An arginine stands out on this face of the target, an acyl carrier protein from Verrucomicrobiota: it is a long, positively charged side chain set in a hydrophobic stretch of loop, with mostly acidic, small and nonpolar residues beyond it. The binder is a nanobody, and both chains are numbered sequentially, so the positions do not follow an antibody numbering scheme.

The target sequence, which may be one domain of the protein, is MTNLLVTYDELRSLLVECCMLRIPIESIGEETPFFGPDGIGLDSIDALQLTAELERRYGVTIREPEEARKALENLSTLRAWLLAQQSLEGK

The starting nanobody is QVQLQESGGGLVQAGGSLRLSCAASGRTSSIRISGWFRQAPGKEREFVAAVYGRGRYTYNADSVKGRFTISRDNAKNTVSLQMNSLKPEDTAVYYCAALTGAPVRPGGEDYWGQGTQVTVSS

Modelled complex:
């Protein structure tokens, strides 16, 4: 049983590519909110693209809007959520 | 429309400190991200630090972590960069930048100041 290592830089790249961000990947802190006036400022279309990309890259599915809201707050919450999903994939 | 004006640049000896300021005017409530970039002669522009929204969250490039602190004064619409323990390699033109609207997709608006020279002598 091997845990998949998901790095913050990997997730930064995913976010920039998926959402075509115009900011350098280095400018995205681990606790910087993805949404809202205090964060990067992603919108609902970005959230859809991000969930689709997560499914493609990691085989995970966000099943409900509240799960998406919690997982997609920032890089730290997204990374923790992904790692938890991989632990549950023991089939 | 957003206008940005930098100040505080100059000549300083290695180990010294400078504080850069960037005053924003116009439709400043539309700013989502403010930051500092720098460009040394013959090099590509590089990210230095960012502050998001009203200033609760900040982030610094690794090259300046622990030495530079970005902050925002919402009452004055001013973003500052406190630069401590300066090194000759910090010599560059420093640019204030602001991003309005959603940062995704082509068509977002970037605003830049004219730049302020920082020179760190050995």
């Amino acid at each position: 049983m091997t845990n998949l290592l998901v790095t913050y830089d990997e997730l930064r790249s995913l976010l920039v590519e998926c959402c075509m961000l115009r900011i350098p990947i280095e400018s995205i802190g681990e606790e910087t909110p993805f949404f809202g006036p205090d964060g990067i400022g992603l919108d609902s279309i970005d959230a859809l693209q991000l969930t689709a990309e997560l499914e493609r890259r990691y085989g995970v599915t966000i099943r409900e809007p509240e799960e998406a809201r919690k997982a997609l707050e920032n890089l730290s919450t997204l990374r923790a959520w992904l790692l938890a999903q991989q632990s549950l994939e023991g089939k | 429309q957003v206008q940005l004006q930098e100040s505080g640049g100059g000549l300083v000896q290695a180990g010294g400190s400078l504080r850069l300021s960037c005053a924003a005017s116009g439709r400043t409530s539309s700013i989502r991200i403010s930051g500092w970039f720098r460009q040394a002669p013959g090099k590509e522009r590089e990210f230095v630090a960012a502050v998001y929204g009203r200033g609760r969250y900040t982030y610094n490039a690794d090259s300046v972590k622990g030495r530079f602190t970005i902050s925002r004064d919402n009452a004055k619409n001013t973003v500052s960069l406190q630069m401590n323990s300066l090194k000759p390699e910090d010599t560059a033109v420093y640019y204030c930048a602001a991003l309005t609207g959603a940062p995704v997709r082509p068509g977002g608006e970037d605003y830049w100041g004219q730049g302020t020279q920082v020179t760190v002598s050995s």

That arginine is the target's R22, flanked by M20, L21, I23 and P24. Next come a short helical turn at E26 and S27 and a long, glycine-rich loop running to D43, with D46 in the helix that follows. Every structure and every effect on binding described here is computed, and none is measured. The model cannot place the starting nanobody on the target with confidence, so we begin without a dependable picture of what its residues touch.

The first design changes E to F at position 109, in the nanobody's CDR3, replacing an acid of unknown contacts with an aromatic ring. It ranks worse than the start. The pose remains uncertain, so there is no interaction to blame.

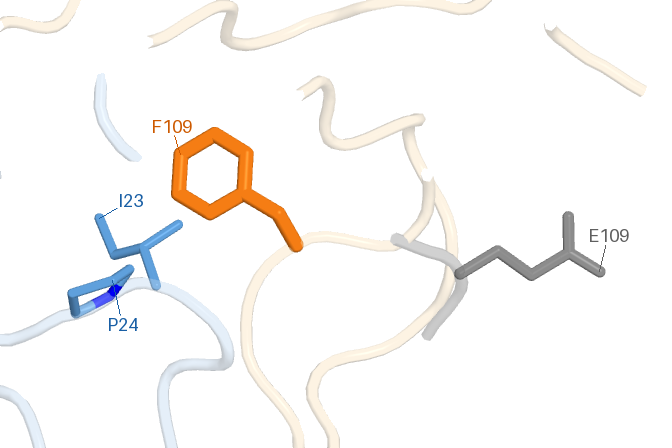
E to F at position 109 near target I23 and P24, with the old side chain gray, the new one orange and the target's residues blue, as in all the close-ups. Throughout, dashed lines are the polar contacts of just the one model drawn; a bond that most other predictions lack is treated as absent in the text.

In CDR2, G to H at position 53 puts a polar ring where there is no side chain and no known contact. This design is expected to be a weaker binder. It has no settled pose either, though losing glycine may restrict the shapes the loop can take.

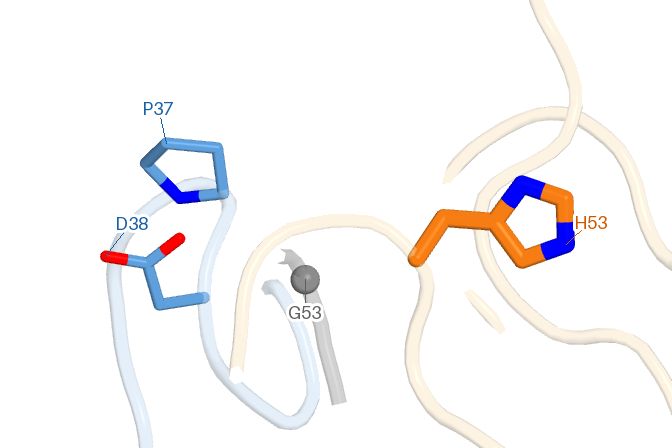
G to H at position 53, with target P37 and D38.

Next door, Y to K at position 52 trades a tyrosine with no assigned partner for a flexible positive charge. The edit is expected to reduce affinity. The lysine finds no reliable contact, even though the target has acids to spare.

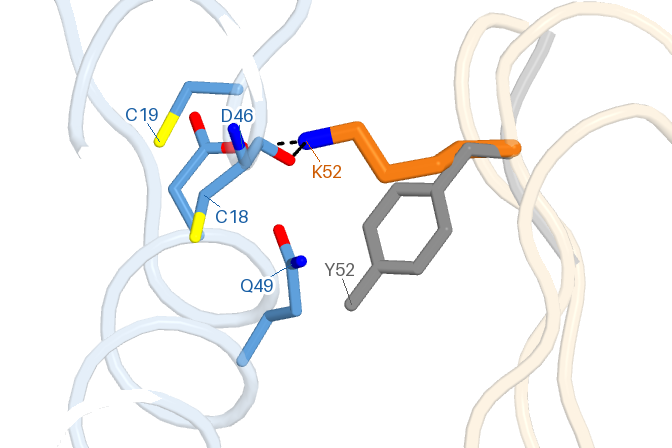
Y to K at position 52, with target C18, C19, D46 and Q49.

Y to N at position 52 keeps the ability to form hydrogen bonds, on a much shorter, neutral side chain. The nanobody is less likely to bind, by the model. Its placement stays unresolved, but polarity alone does not seem to replace the tyrosine.

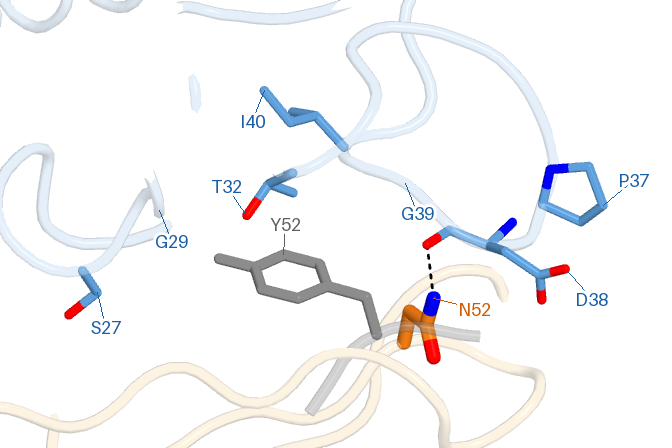
Y to N at position 52, with target S27, T32, D38, G39 and I40.

Back at the glycine, G to F at position 53 adds a bulky, nonpolar ring. The result ranks worse and again yields no trustworthy complex. Since histidine fares the same way, the loop may need either the flexibility of glycine or the space it leaves.

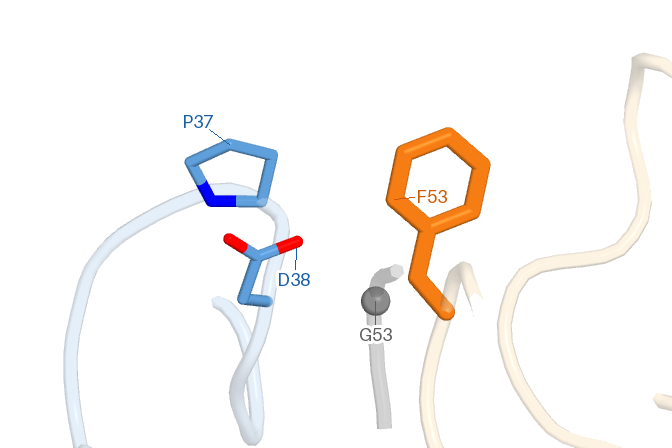
G to F at position 53, with target P37 and D38.

Further along CDR2, Y to F at position 59 removes only the hydroxyl from a tyrosine whose surroundings are still unknown. This design is predicted to bind more weakly. With no firm pose, I cannot say whether the hydroxyl has a partner to lose.

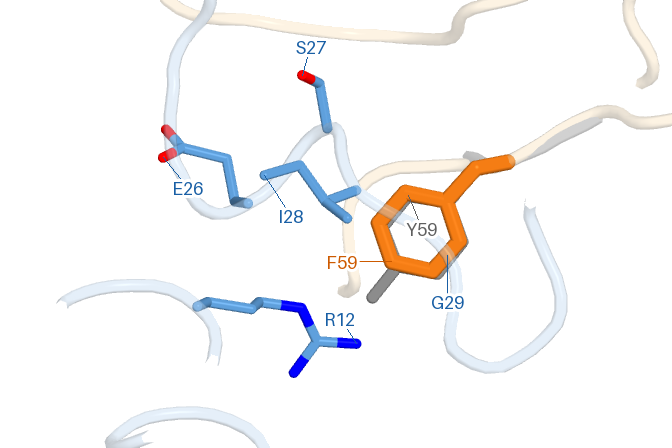
Y to F at position 59, with target R12, E26, S27, I28 and G29.

Near the start of CDR3, L to E at position 99 turns a hydrophobic residue, also without known contacts, into an acid. The change is expected to reduce affinity, and the model offers no dependable contacts to explain why.

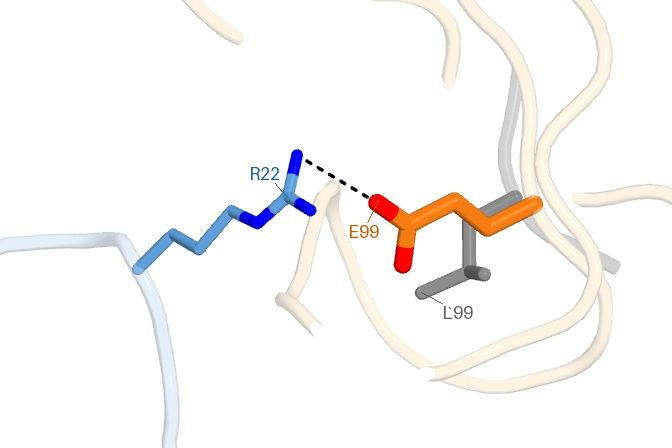
L to E at position 99, with target R22.

L to K at position 99 puts the opposite charge in the same place. It too ranks worse than the start, with its position on the target undetermined. As both signs of charge lose, the leucine's nonpolar character may be what counts, perhaps in supporting the loop itself.

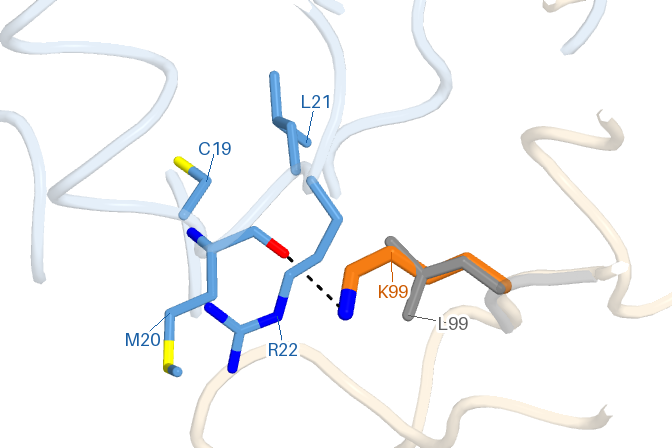
L to K at position 99, with target C19, M20, L21 and R22.

Y to R at position 52 replaces the tyrosine with a positive group that is flat and can stack somewhat as a ring does. A weaker binder is expected. No convincing pose emerges, and, as with lysine, there is no sign that a positive charge here finds the target's acids.

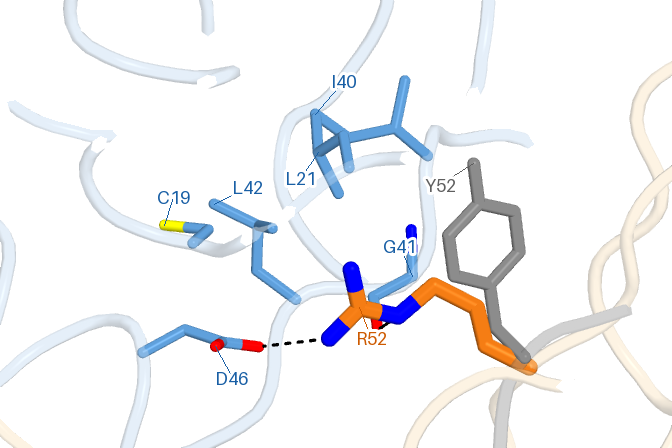
Y to R at position 52, with target C19, L21, I40, L42 and D46.

Toward the end of CDR3, D to N at position 110 preserves the shape of an aspartate with no established partner while removing its charge. By the model, this design is less likely to bind. The edit is so conservative that the charge is the natural suspect, although the uncertain pose cannot confirm it.

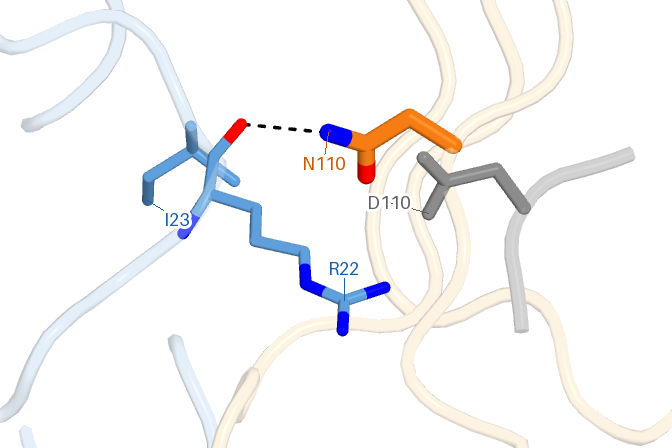
D to N at position 110, with target R22 and I23.

Y to W at position 52 keeps an aromatic side chain and enlarges it. The design ranks worse, and the model still cannot settle on a complex. Being aromatic is apparently not enough at this position.

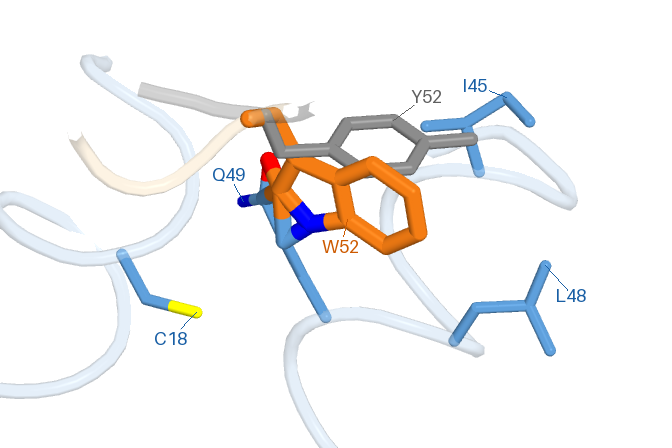
Y to W at position 52, with target C18, I45, L48 and Q49.

Y to V at position 52 substitutes a small, branched, nonpolar residue. Binding is predicted to be weaker, once more without usable contacts. Tyrosine now outranks charged, polar, larger and smaller replacements, which suggests that its particular shape and chemistry matter. The start remains the best design so far.

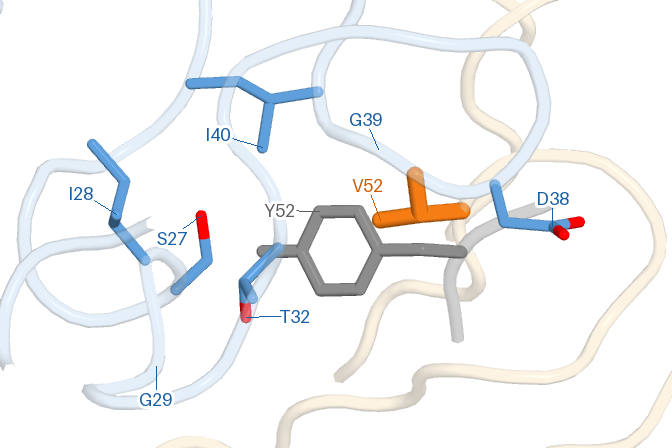
Y to V at position 52, with target S27, T32, G39 and I40.

Another CDR2 tyrosine with no known contacts is changed by Y to H at position 57. This edit is expected to enhance affinity, and it is carried forward. Now there is a pose we can read: the nanobody's H57 hydrogen bonds to the target's T32 and rests against T32 and P33. The smaller ring probably suits this spot because it can lie against a proline while holding a polar nitrogen close to the threonine.

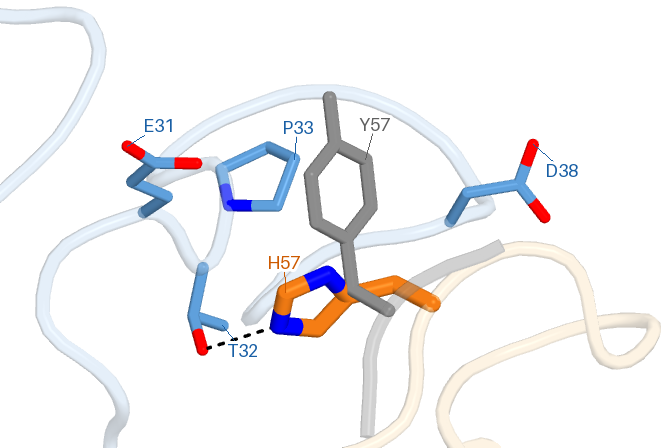
Y to H at position 57, with target E31, T32, P33 and D38.

On that background come two CDR3 edits together, P to H at position 103 and G to R at position 108. The proline only grazes the target's G41 and D46, while the glycine's backbone hydrogen bonds to the target's R22. The pair is predicted to bind more weakly than the best design so far, and the model can no longer place the nanobody reliably. A new arginine near R22 could repel it or distort the backbone that holds it, but the histidine may be just as responsible.

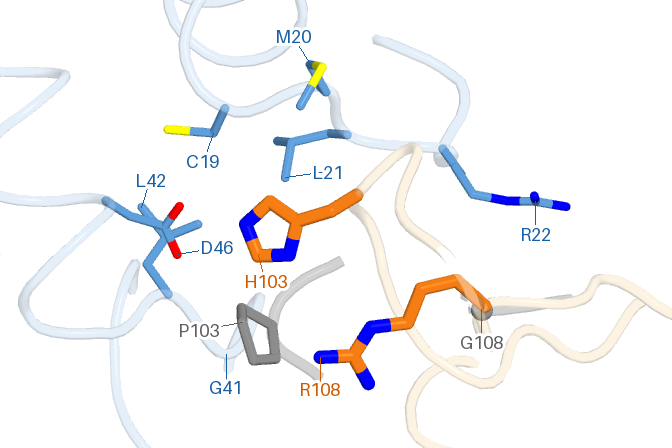
P to H at position 103 and G to R at position 108, with target M20, L21, R22, G41 and D46.

E to F at position 109 returns, this time in the nanobody carrying H57, where the glutamate makes only glancing contact with the target's R22. The design ranks worse, and the defined pose is lost. So light a contact hardly explains that, but an acid can attract an arginine without touching it, and losing such attraction would fit both tests of this edit.

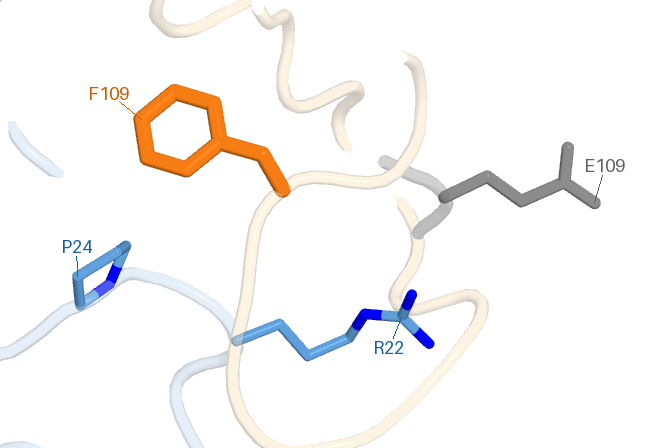
E to F at position 109, with target R22 and P24.

Y to F at position 52 takes the hydroxyl from a tyrosine whose contacts we can now see: it hydrogen bonds to the backbone of the target's S27 and lies against T32 and G39. The design is less likely to bind, by the model, and its placement becomes uncertain. Phenylalanine keeps the ring, so the hydroxyl is probably the important loss. That fits the earlier substitutions too, since none offers both a ring and a hydroxyl at the same reach.

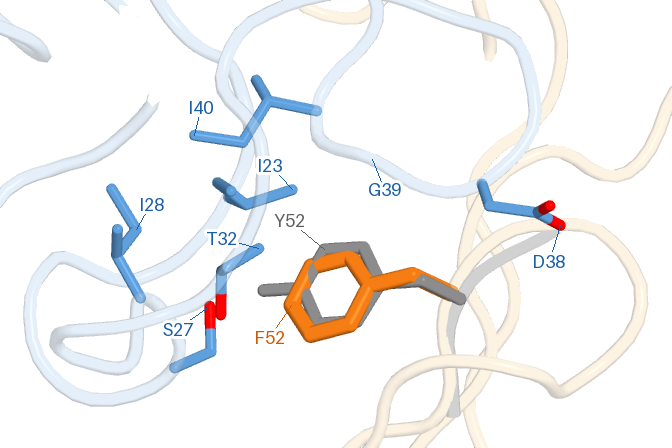
Y to F at position 52, with target S27, T32, G39 and I40.

Y to Q at position 59 replaces a ring lying along the target's S27, I28 and G29 with a slimmer, flexible amide. This design is expected to be a stronger binder and becomes the best design so far. Q59 covers the same stretch, and the differences appear elsewhere. The nanobody's framework F47 now meets P24, and its Y52 gains a further hydrogen bond to S27 and a contact with I40, while its L99 leaves R22. I suspect that a slender, polar side chain lets this face settle more comfortably against the target. Phenylalanine, tried on the starting design, keeps the bulk and loses the polarity, so its poorer showing fits.

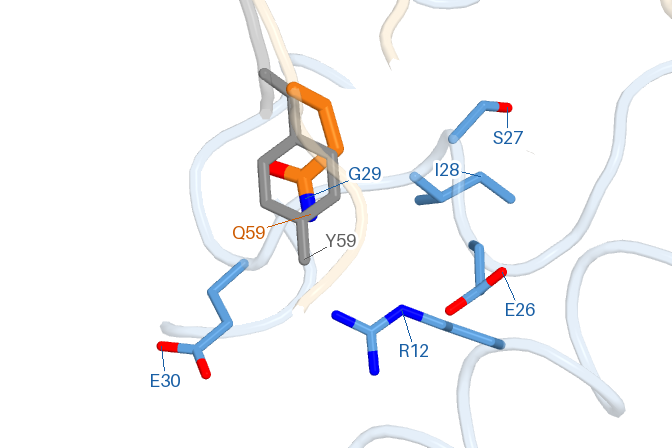
Y to Q at position 59, with target E26, S27, I28 and G29.

With H57 and Q59 in place, V to L at position 104 lengthens a CDR3 side chain that sits against the target's L21. The design is predicted to bind more tightly, and the leucine is kept. L104 forms a main-chain hydrogen bond with the main chain of R22. Around it, the backbone of the nanobody's T100 takes up a bond to R22 as that of G108 gives one up, and its R105 comes against M20. Valine has the same backbone groups, so the benefit is probably indirect: leucine, which branches further from the main chain, may let the loop lie differently along the target.

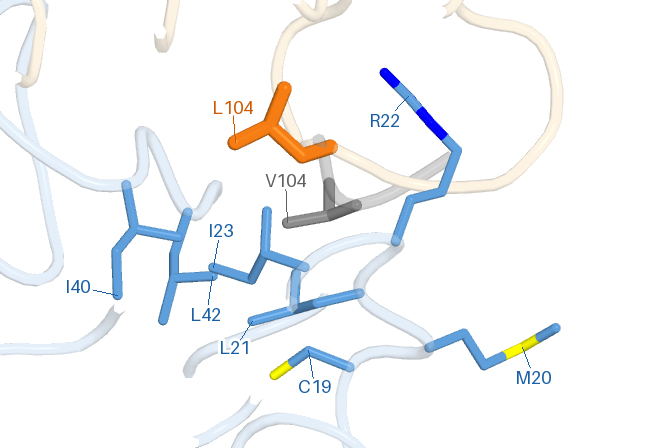
V to L at position 104, with target M20, L21, R22 and I23.

P to L at position 103 and P to E at position 106 then remove two CDR3 prolines at once. The first just brushes the target's G41, L42, D43 and D46, and the second lies against M20 and R22. The pair ranks better, and both edits stay. L103 nestles against the target's L21 and L42, whereas E106 has no lasting contact. The backbone of the nanobody's G101 now bonds to R22, and its A102 pairs with the R22 main chain and touches I23. In exchange, the T100 bond to R22 goes, as do the contacts of the nanobody's I33 with I23 and Y52 with I40. Leucine against two leucines is an attractive explanation, but removing either proline could free the loop to rearrange, so neither edit can take the credit alone.

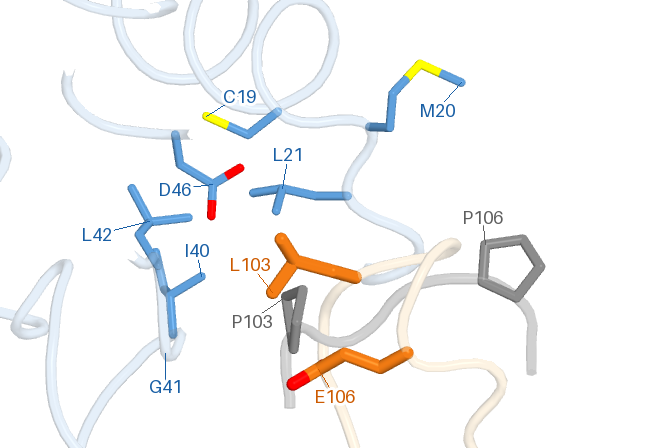
P to L at position 103 and P to E at position 106, with target M20, L21, G41, L42 and D46.

This is the best design overall. It carries H57, Q59, L103, L104 and E106, ranks far better than the start, and has a confidently predicted interface.

Its sequence is QVQLQESGGGLVQAGGSLRLSCAASGRTSSIRISGWFRQAPGKEREFVAAVYGRGRHTQNADSVKGRFTISRDNAKNTVSLQMNSLKPEDTAVYYCAALTGALLREGGEDYWGQGTQVTVSS

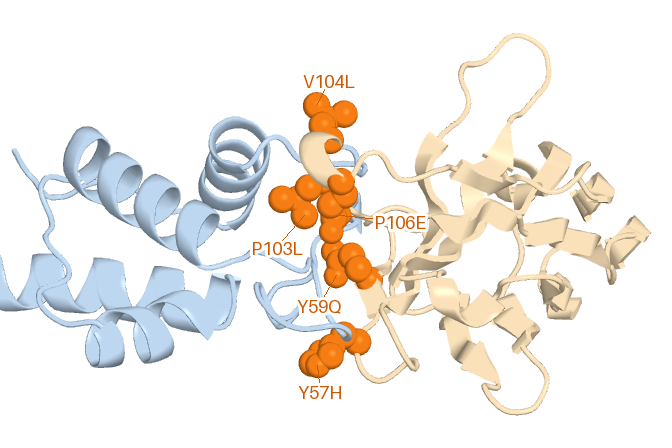
The whole final complex, with the target pale blue, the nanobody pale orange and the side chains that differ from the start as orange spheres.

What the predictions favor on this target is, first, a CDR3 that wraps around R22. In the final model, the backbones of the nanobody's G101, A102 and G108 hydrogen bond to that residue, and D110 forms a salt bridge with it, which offers a reason why asparagine does poorly there. The target's neighbouring hydrophobic residues take nonpolar side chains: A102 meets I23 and I40, L103 meets L21 and L42, and L104 lies against M20 and R22 while pairing with the M20 backbone. Positive charge has a place at the nanobody's R105, which forms salt bridges with D43 and D46.

The other half of the interface calls for close packing and well-placed polar groups. Framework F37 and F47 cover the target's P24. Tyrosine at position 52 hydrogen bonds to S27, histidine at 57 bonds to the E31 backbone and rests on P33, and glutamine at 59 bonds to the E26 backbone, with the backbone of the nanobody's R54 reaching D38. The predictions argue against replacing Y52, putting a ring at 53, charging 99, swapping the acids at 109 and 110 for phenylalanine and asparagine respectively, or combining histidine at 103 with arginine at 108. Many of those comparisons lack a reliable pose, so they say more about what to avoid than about why.